# Mutating a minibinder against Gp37, step by step

The target is the Gp37 protein from Ktedonobacterales, or possibly one domain of it: MTEYPVDSPFLPGDALVGPIIRQIAAIIRQQVAGVSIVYETPPDAPPEHNGVLLALSGFRIISDTNGKLLVSVRVGVRHMIRRASFDENIAEAYAYIMPYLQAFSAWRNQTLNGLARQVTPTHGGVTQLVASGQTFVCLIVNLDVLTEFNIPTS

The starting design is a 68-residue minibinder: LVRLPEGEPYEIEVDGQEVTVRYMNGLLFFFVENDDGLHWYSVEAEDYGDVDELTKEDLEEIAREAMQ

Predicted starting complex, target first:
């Protein structure tokens, strides 16, 4: 039995993580051709071919100045490919690499519609997964989202 | 000195391994292929100075560091 690559649960509430996930999903739907579906929460079943899973994989507080927190939120993008042949899976996954890197390095996408100061694709790769008896090739794009939010300190 | 037009591949070798470099939107991307697929890493080019002043040896050292 092989499980999906789920790195972390969502953080509480929509005030921090939910809106960021929704903007990343919107960019993928609009700017990465060939994507069949973007899962903003973990699906109950194996993902569709060319389905994309988004998950929070971490965060850290970089600084705190008078209740203004600078936070790095890490979002994992997992593009799932399910063809009959591994060679075809690998070739298709490679074709998606540049669209993702171009989308998330592009200046127009850096602010996530006002939610972030910067989004950076930091690392990733193409790897093989087996989930629920099915073999997938997974393109991984890890995004660091630099954002600010205020916590009342007075 | 190397020429890195936006998005164009440039080939280097790091510790016997072939690495493709691309410069896009202020980021240097390093692509490495092994038995289980392609892996990539990025750094902010600005952290290493003016990209127009980088040598092939500079890129190899940056790649080595990024791939650790």
């Amino acid at each position: 039995m092989t499980e999906y690559p789920v790195d972390s649960p969502f953080l509480p509430g929509d005030a921090l993580v939910g809106p960021i996930i929704r903007q990343i999903a919107a960019i993928i739907r609009q700017q990465v051709a060939g994507v069949s579906i973007v899962y903003e929460t973990p699906p109950d079943a194996p993902p569709e071919h060319n389905g994309v899973l988004l998950a929070l994989s971490g965060f850290r507080i970089i600084s705190d100045t008078n209740g203004k927190l600078l936070v790095s939120v890490r979002v994992g993008v997992r593009h799932m490919i399910r063809r009959a042949s591994f060679d075809e899976n690998i070739a298709e996954a490679y074709a998606y690499i540049m669209p993702y890197l171009q989308a998330f390095s592009a200046w127009r996408n850096q602010t996530l519609n006002g939610l972030a100061r910067q989004v950076t694709p930091t690392h990733g790769g193409v790897t093989q997964l087996v989930a629920s008896g099915q073999t997938f090739v997974c393109l991984i794009v890890n995004l660091d989202v630099l954002t600010e939010f205020n916590i009342p300190t007075s | 000195l190397v020429r890195l037009p936006e998005g164009e591949p440039y080939e280097i070798e790091v510790d016997g391994q072939e690495v493709t470099v691309r410069y896009m939107n202020g980021l240097l991307f390093f692509f490495v292929e092994n038995d289980d697929g392609l892996h990539w890493y990025s750094v902010e080019a600005e952290d290493y100075g003016d990209v127009d002043e980088l040598t092939k040896e500079d890129l190899e050292e940056i790649a080595r560091e990024a791939m650790q």

The site on the target has two main parts. One is helical and includes Y94, I97, M98, L101, Q102 and S105. The other is a stretch of strand from Q118 to V126, with V141 on another strand nearby. The binder meets both with a β-sheet, and its fourth strand pairs with the target's through backbone hydrogen bonds.

Every structure and binding outcome here is a computer prediction, and none has been measured. Each step mutates the best binder so far, called the parent sequence, and is compared with it.

## Step 1: F29Y

F29Y is a predicted loss for binding. On the binder's third strand, F29 rests against the target's L101 and P121. Tyrosine keeps the contact with L101 but loses P121. Its only addition is a hydroxyl, which gains no hydrogen bond to the target and probably fits poorly between these nonpolar neighbors. F29 stays.

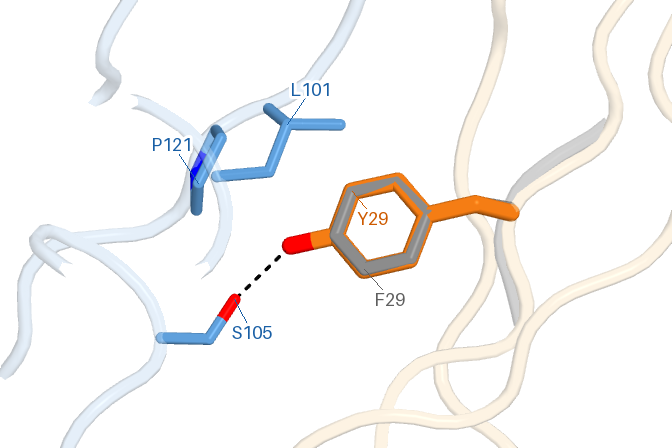
F29Y beside L101, S105 and P121, with the old side chain in gray, the new one in orange and target residues in blue. Throughout, dashed lines are the polar contacts of just the one model drawn; some don't hold up in repeat predictions, and the text doesn't count them.

## Step 2: L27K

With L27K, the predicted affinity of the binder for the target falls sharply. L27, also on the third strand, lies against T120 and P121 of the target. With lysine there, the binder has no reliable modelled position on the target. A likely reason is that a charged group is costly to shield from water at a spot suited to a greasy side chain.

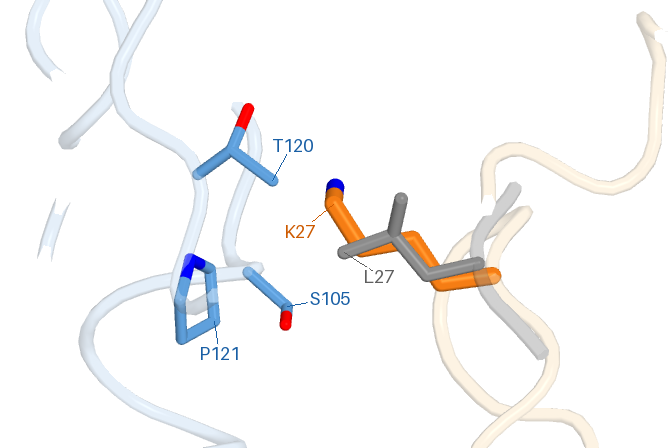
L27K with the target's S105, T120 and P121.

## Step 3: L27A

L27A greatly weakens predicted binding, and again no trustworthy complex emerges. Alanine brings no charge, but its single methyl is probably too short to cover the target's T120 and P121. Together with the lysine result, this suggests that the position needs both bulk and nonpolar character, and the parent sequence keeps L27.

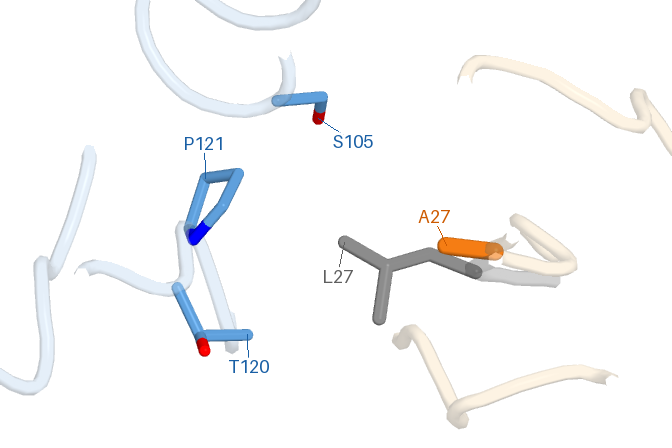
L27A near target residues S105, T120 and P121.

## Step 4: M24A

Once M24A is in the sequence, affinity is expected to be much lower. M24 reaches from the binder's second strand to M98 and L101 on the target's helix. The alanine variant cannot be placed with confidence. Trimming the side chain presumably leaves a gap over this hydrophobic patch, and the mutation is dropped.

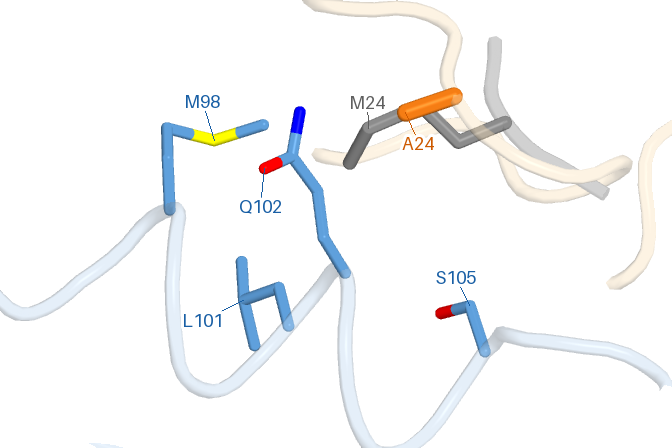
M24A facing the target's M98, L101, Q102 and S105.

## Step 5: H39F

The H39F variant is predicted to bind the target worse. H39, on the binder's fourth strand, only grazes the target's G124 and G125, and phenylalanine does the same. The contacts do not explain the loss, so H39 stays without a clear structural reason.

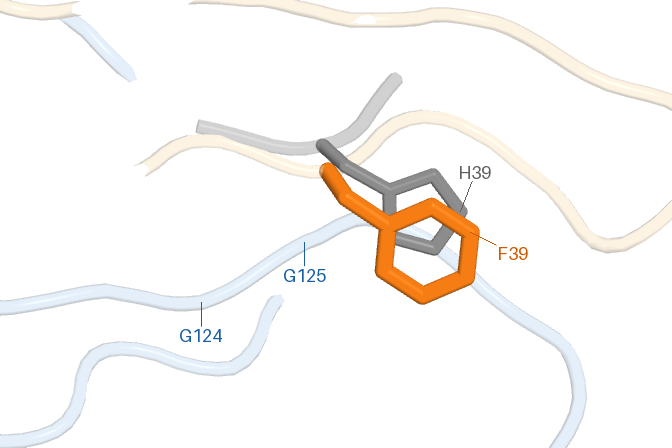
H39F alongside G124 and G125 of the target.

## Step 6: M24R/G37N

The M24R/G37N variant is a far weaker binder than the parent sequence in the prediction, and its placement is uncertain. Arginine brings a charge to where M24 meets the target's M98 and L101. Asparagine replaces a loop glycine that just brushes the target's V126, and it may restrict the loop's shape. Either mutation could be responsible, and neither is kept.

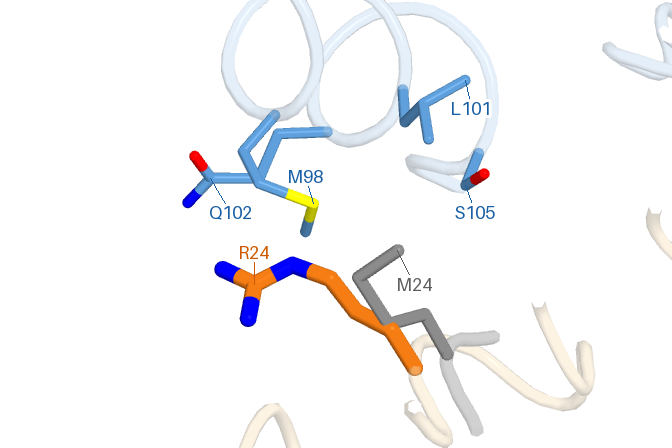
M24R with target residues M98, L101, Q102 and S105.

## Step 7: S42E

S42E is a large loss for predicted binding. S42 sits on the binder's fourth strand, tucked against the target's T122. Its hydroxyl hydrogen-bonds to the backbone of P121 and T122, while its own backbone pairs with T122.

The glutamate variant yields no dependable complex. Glutamate is longer, is charged and cannot donate a hydrogen bond as serine does, so it is plausibly a poor fit this close to the target's main chain. S42 remains.

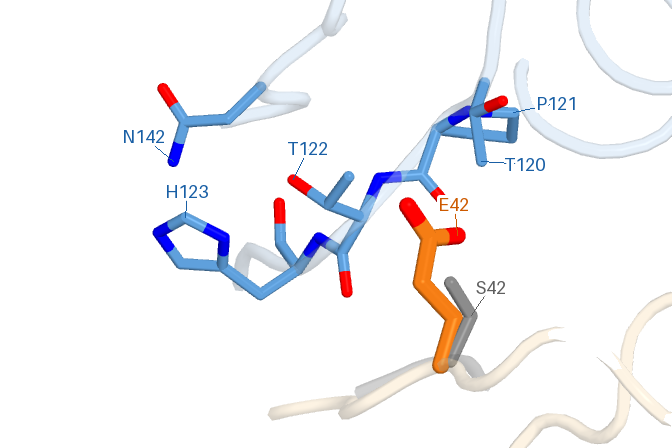
S42E laid onto the earlier design's pose, with the target's T120, P121, T122, H123 and N142.

## Step 8: W40A

With W40A, computed affinity drops steeply. From the binder's fourth strand, W40 touches the target's L101, P121, T122, H123, G124 and V141, and its backbone pairs with G124. It therefore links the helical and strand parts of the site.

Alanine leaves the binder without a convincing position. Glycine has no side chain, so the target's G124 probably leaves room that a large ring can fill and a methyl cannot. W40 is retained.

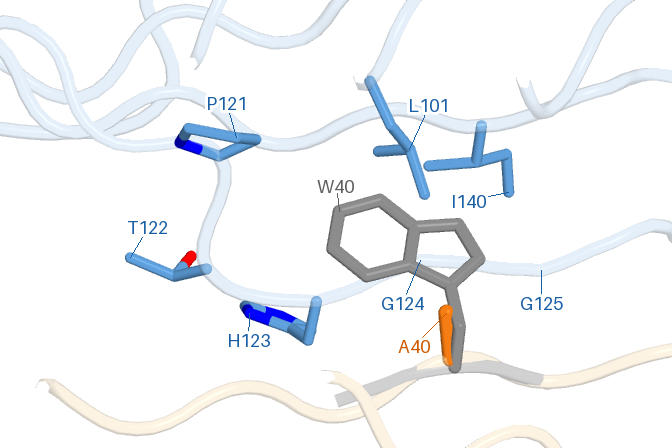
W40A laid onto the earlier design's pose, among target residues L101, P121, T122, H123, G124, G125 and I140.

## Step 9: E33M

E33M strengthens predicted binding to the target. E33, on the binder's third strand, hydrogen-bonds to the target's Y94, whereas methionine packs against that tyrosine. An exposed hydrogen bond competes with water and often earns little, so a nonpolar contact may be worth more here. The E33M variant becomes the parent sequence.

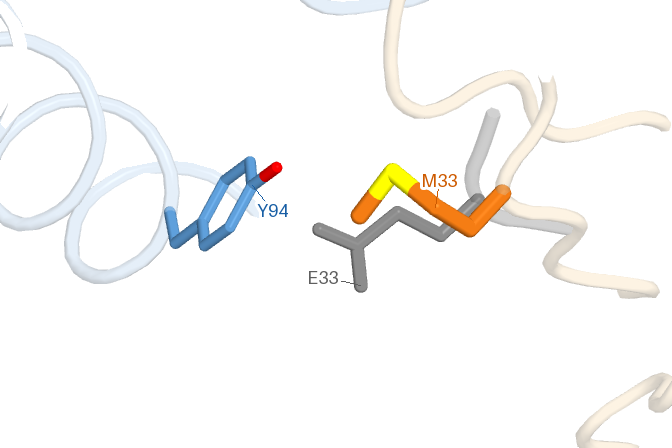
E33M next to the target's Y94.

## Step 10: W40L

Once W40L is in the sequence, predicted affinity is far lower. In the current parent sequence, W40 contacts the target's L101, H123, G124 and V141. The leucine variant, like the alanine one, gives no reliable complex. Being hydrophobic appears to be insufficient here, perhaps because a branched chain lacks the reach and flat face of a ring. W40 stays.

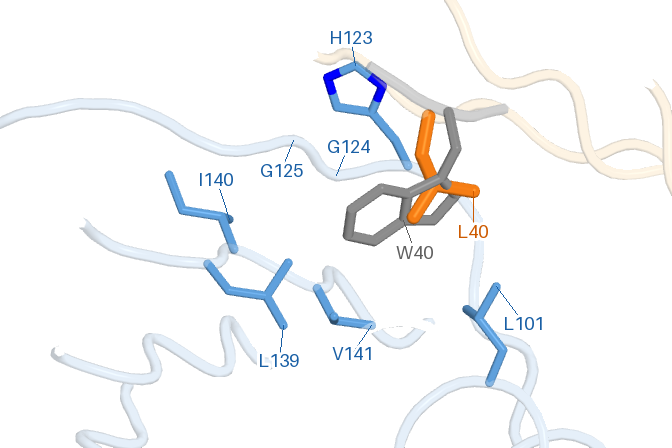
W40L surrounded by the target's L101, H123, G124, G125, L139, I140 and V141.

## Step 11: E44R

The E44R variant is modelled to bind the target better. E44, further along the binder's fourth strand, hydrogen-bonds to the target's Q118. Arginine keeps a bond to Q118, also packs against it, and adds a bond to T120. Its long chain and several donor groups seem well suited to bridging these two polar residues. E44R joins E33M in the parent sequence.

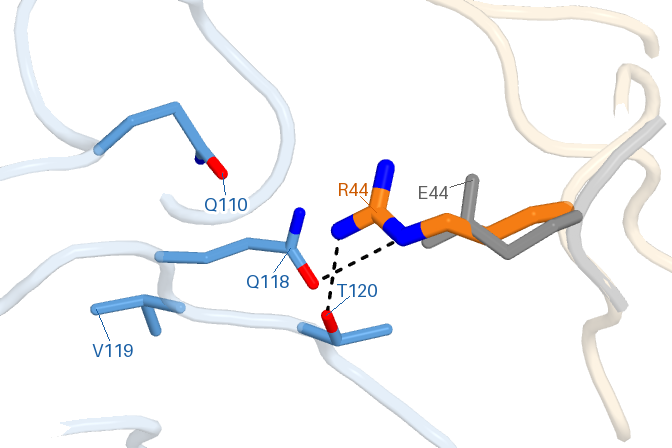
E44R with target residues Q110, Q118, V119 and T120.

## Step 12: D36I/R44M

The D36I/R44M variant is predicted to be a much weaker binder than the parent sequence. In a binder loop, D36 skims the target's V126 and T127, and isoleucine skims only V126. At position 44, methionine loses arginine's hydrogen bonds to Q118 and T120 and hardly reaches Q118. Those lost bonds are a tempting explanation, but a cost from D36I cannot be excluded. Both mutations are discarded.

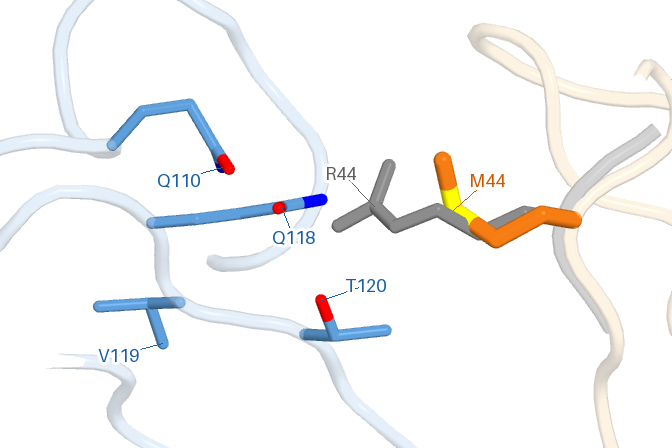
R44M near the target's Q110, Q118, V119 and T120.

## Step 13: R22I/M24L

R22I/M24L is a gain for predicted binding. Both positions lie on the binder's second strand, facing the target's helix. I22 sits against M98, as R22 does, but without a charge. M24 touches only M98 in the parent sequence, while L24 contacts L101 and Q102. The binder's F31 also picks up a contact with the target's I97, one seen in the starting design.

Branched nonpolar side chains may fit this helix more snugly, though neither mutation can claim the credit alone. Both enter the parent sequence.

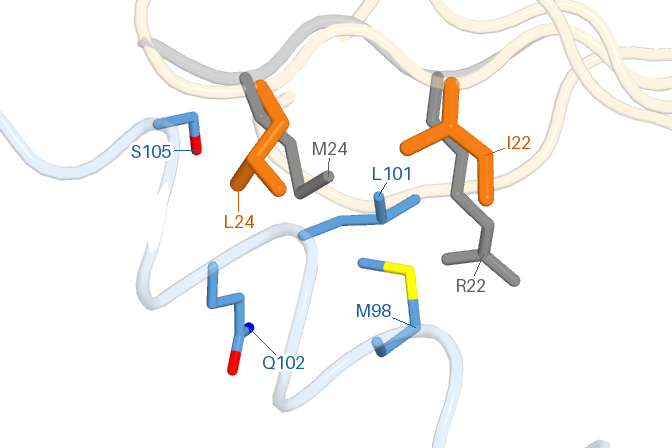
R22I and M24L opposite the target's M98, L101, Q102 and S105.

## Step 14: L27I

With L27I, predicted affinity stays about where it was. Isoleucine keeps leucine's contact with the target's P121 and trades T120 for S105. Elsewhere, the binder's L24 gains a contact with M98, S42 gains one with T122, and R44 forms a hydrogen bond to Q110, all without a net benefit.

The result fits the idea that position 27 needs a nonpolar side chain of about this size. L27 stays in the parent sequence.

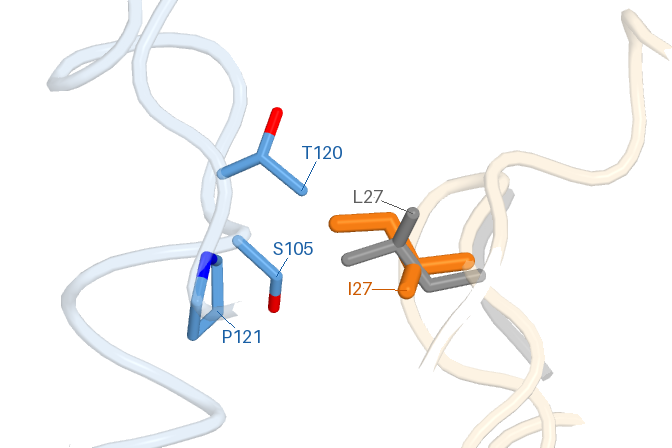
L27I beside target residues S105, T120 and P121.

## Step 15: N25E/Y41W

N25E/Y41W weakens binding to the target in the prediction. N25, in the loop between the binder's second and third strands, touches the target's S105 and hydrogen-bonds to it. Glutamate touches S105 and A106 but loses the bond. On the fourth strand, Y41 makes only glancing contact with the target's T122 and H123, while tryptophan settles against H123.

The missing hydrogen bond may outweigh the extra packing, but the two effects cannot be separated. Neither mutation is carried forward.

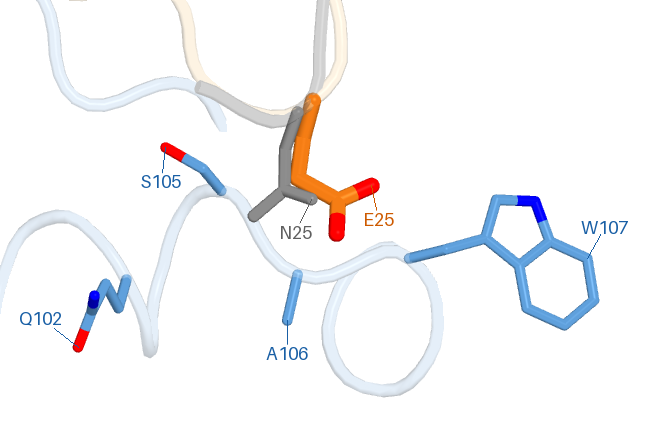
N25E with the target's Q102, S105, A106 and W107.

## Step 16: W40F/E53D

Once W40F/E53D is in the sequence, affinity is expected to be essentially unchanged. Phenylalanine keeps the contacts with the target's L101, H123, G124 and V141, along with the backbone bond to G124. It loses P121 and T122 and gains G125, while the binder's S42 now packs against T122. Position 53, in a binder loop, makes no lasting contact with the target as either residue.

In this pairing, a smaller aromatic ring seems able to do what alanine and leucine cannot. The parent sequence is unchanged.

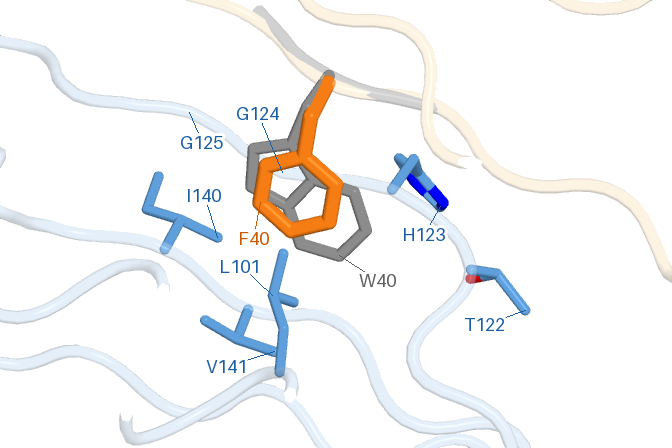
W40F among target residues L101, T122, H123, G124, G125, I140 and V141.

## The resulting design

The best design overall comes from step 13 and carries R22I/M24L/E33M/E44R: LVRLPEGEPYEIEVDGQEVTVIYLNGLLFFFVMNDDGLHWYSVRAEDYGDVDELTKEDLEEIAREAMQ

It is predicted to bind far better than the starting design, and its interface is modelled with confidence. M33 no longer shows a clear contact with the target's Y94 in this complex, so the explanation for step 9 remains tentative.

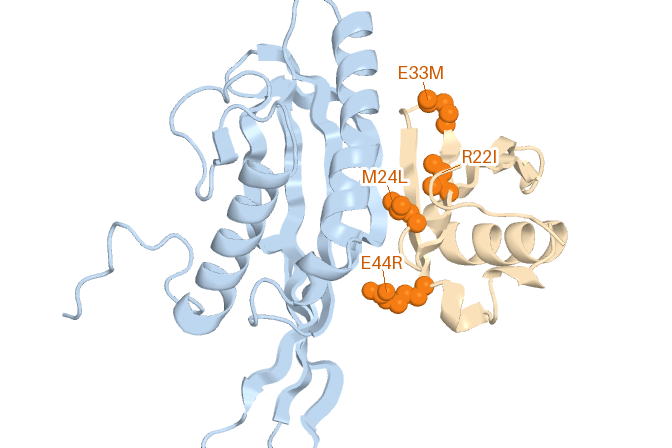
The whole final complex, with the target in pale blue, the binder in pale orange and the side chains that differ from the start as orange spheres.

## What this target wants from a binder

The predictions favor a binder strand that pairs with the target's backbone at T122, G124 and V126, using S42, W40 and L38. Position 40 calls for an aromatic ring, with tryptophan or apparently phenylalanine serving. Position 42 does well with a small hydrogen-bond donor.

Around this strand, they favor nonpolar cover for the target's I97, M98, L101 and P121. It comes from I22 and L24, which were introduced together, leucine or isoleucine at 27, and phenylalanine at 29 and 31. Methionine is preferred to glutamate at 33. At the polar edges, R44 bonds to the target's Q118 and T120, and N25 bonds to S105.

The changes to avoid, according to the predictions, are alanine at 24, 27 or 40, leucine at 40, lysine at 27, glutamate at 42, tyrosine at 29 and phenylalanine at 39. Arginine at 24, glutamate at 25 and methionine at 44 are also suspect, although each appears only alongside a second mutation.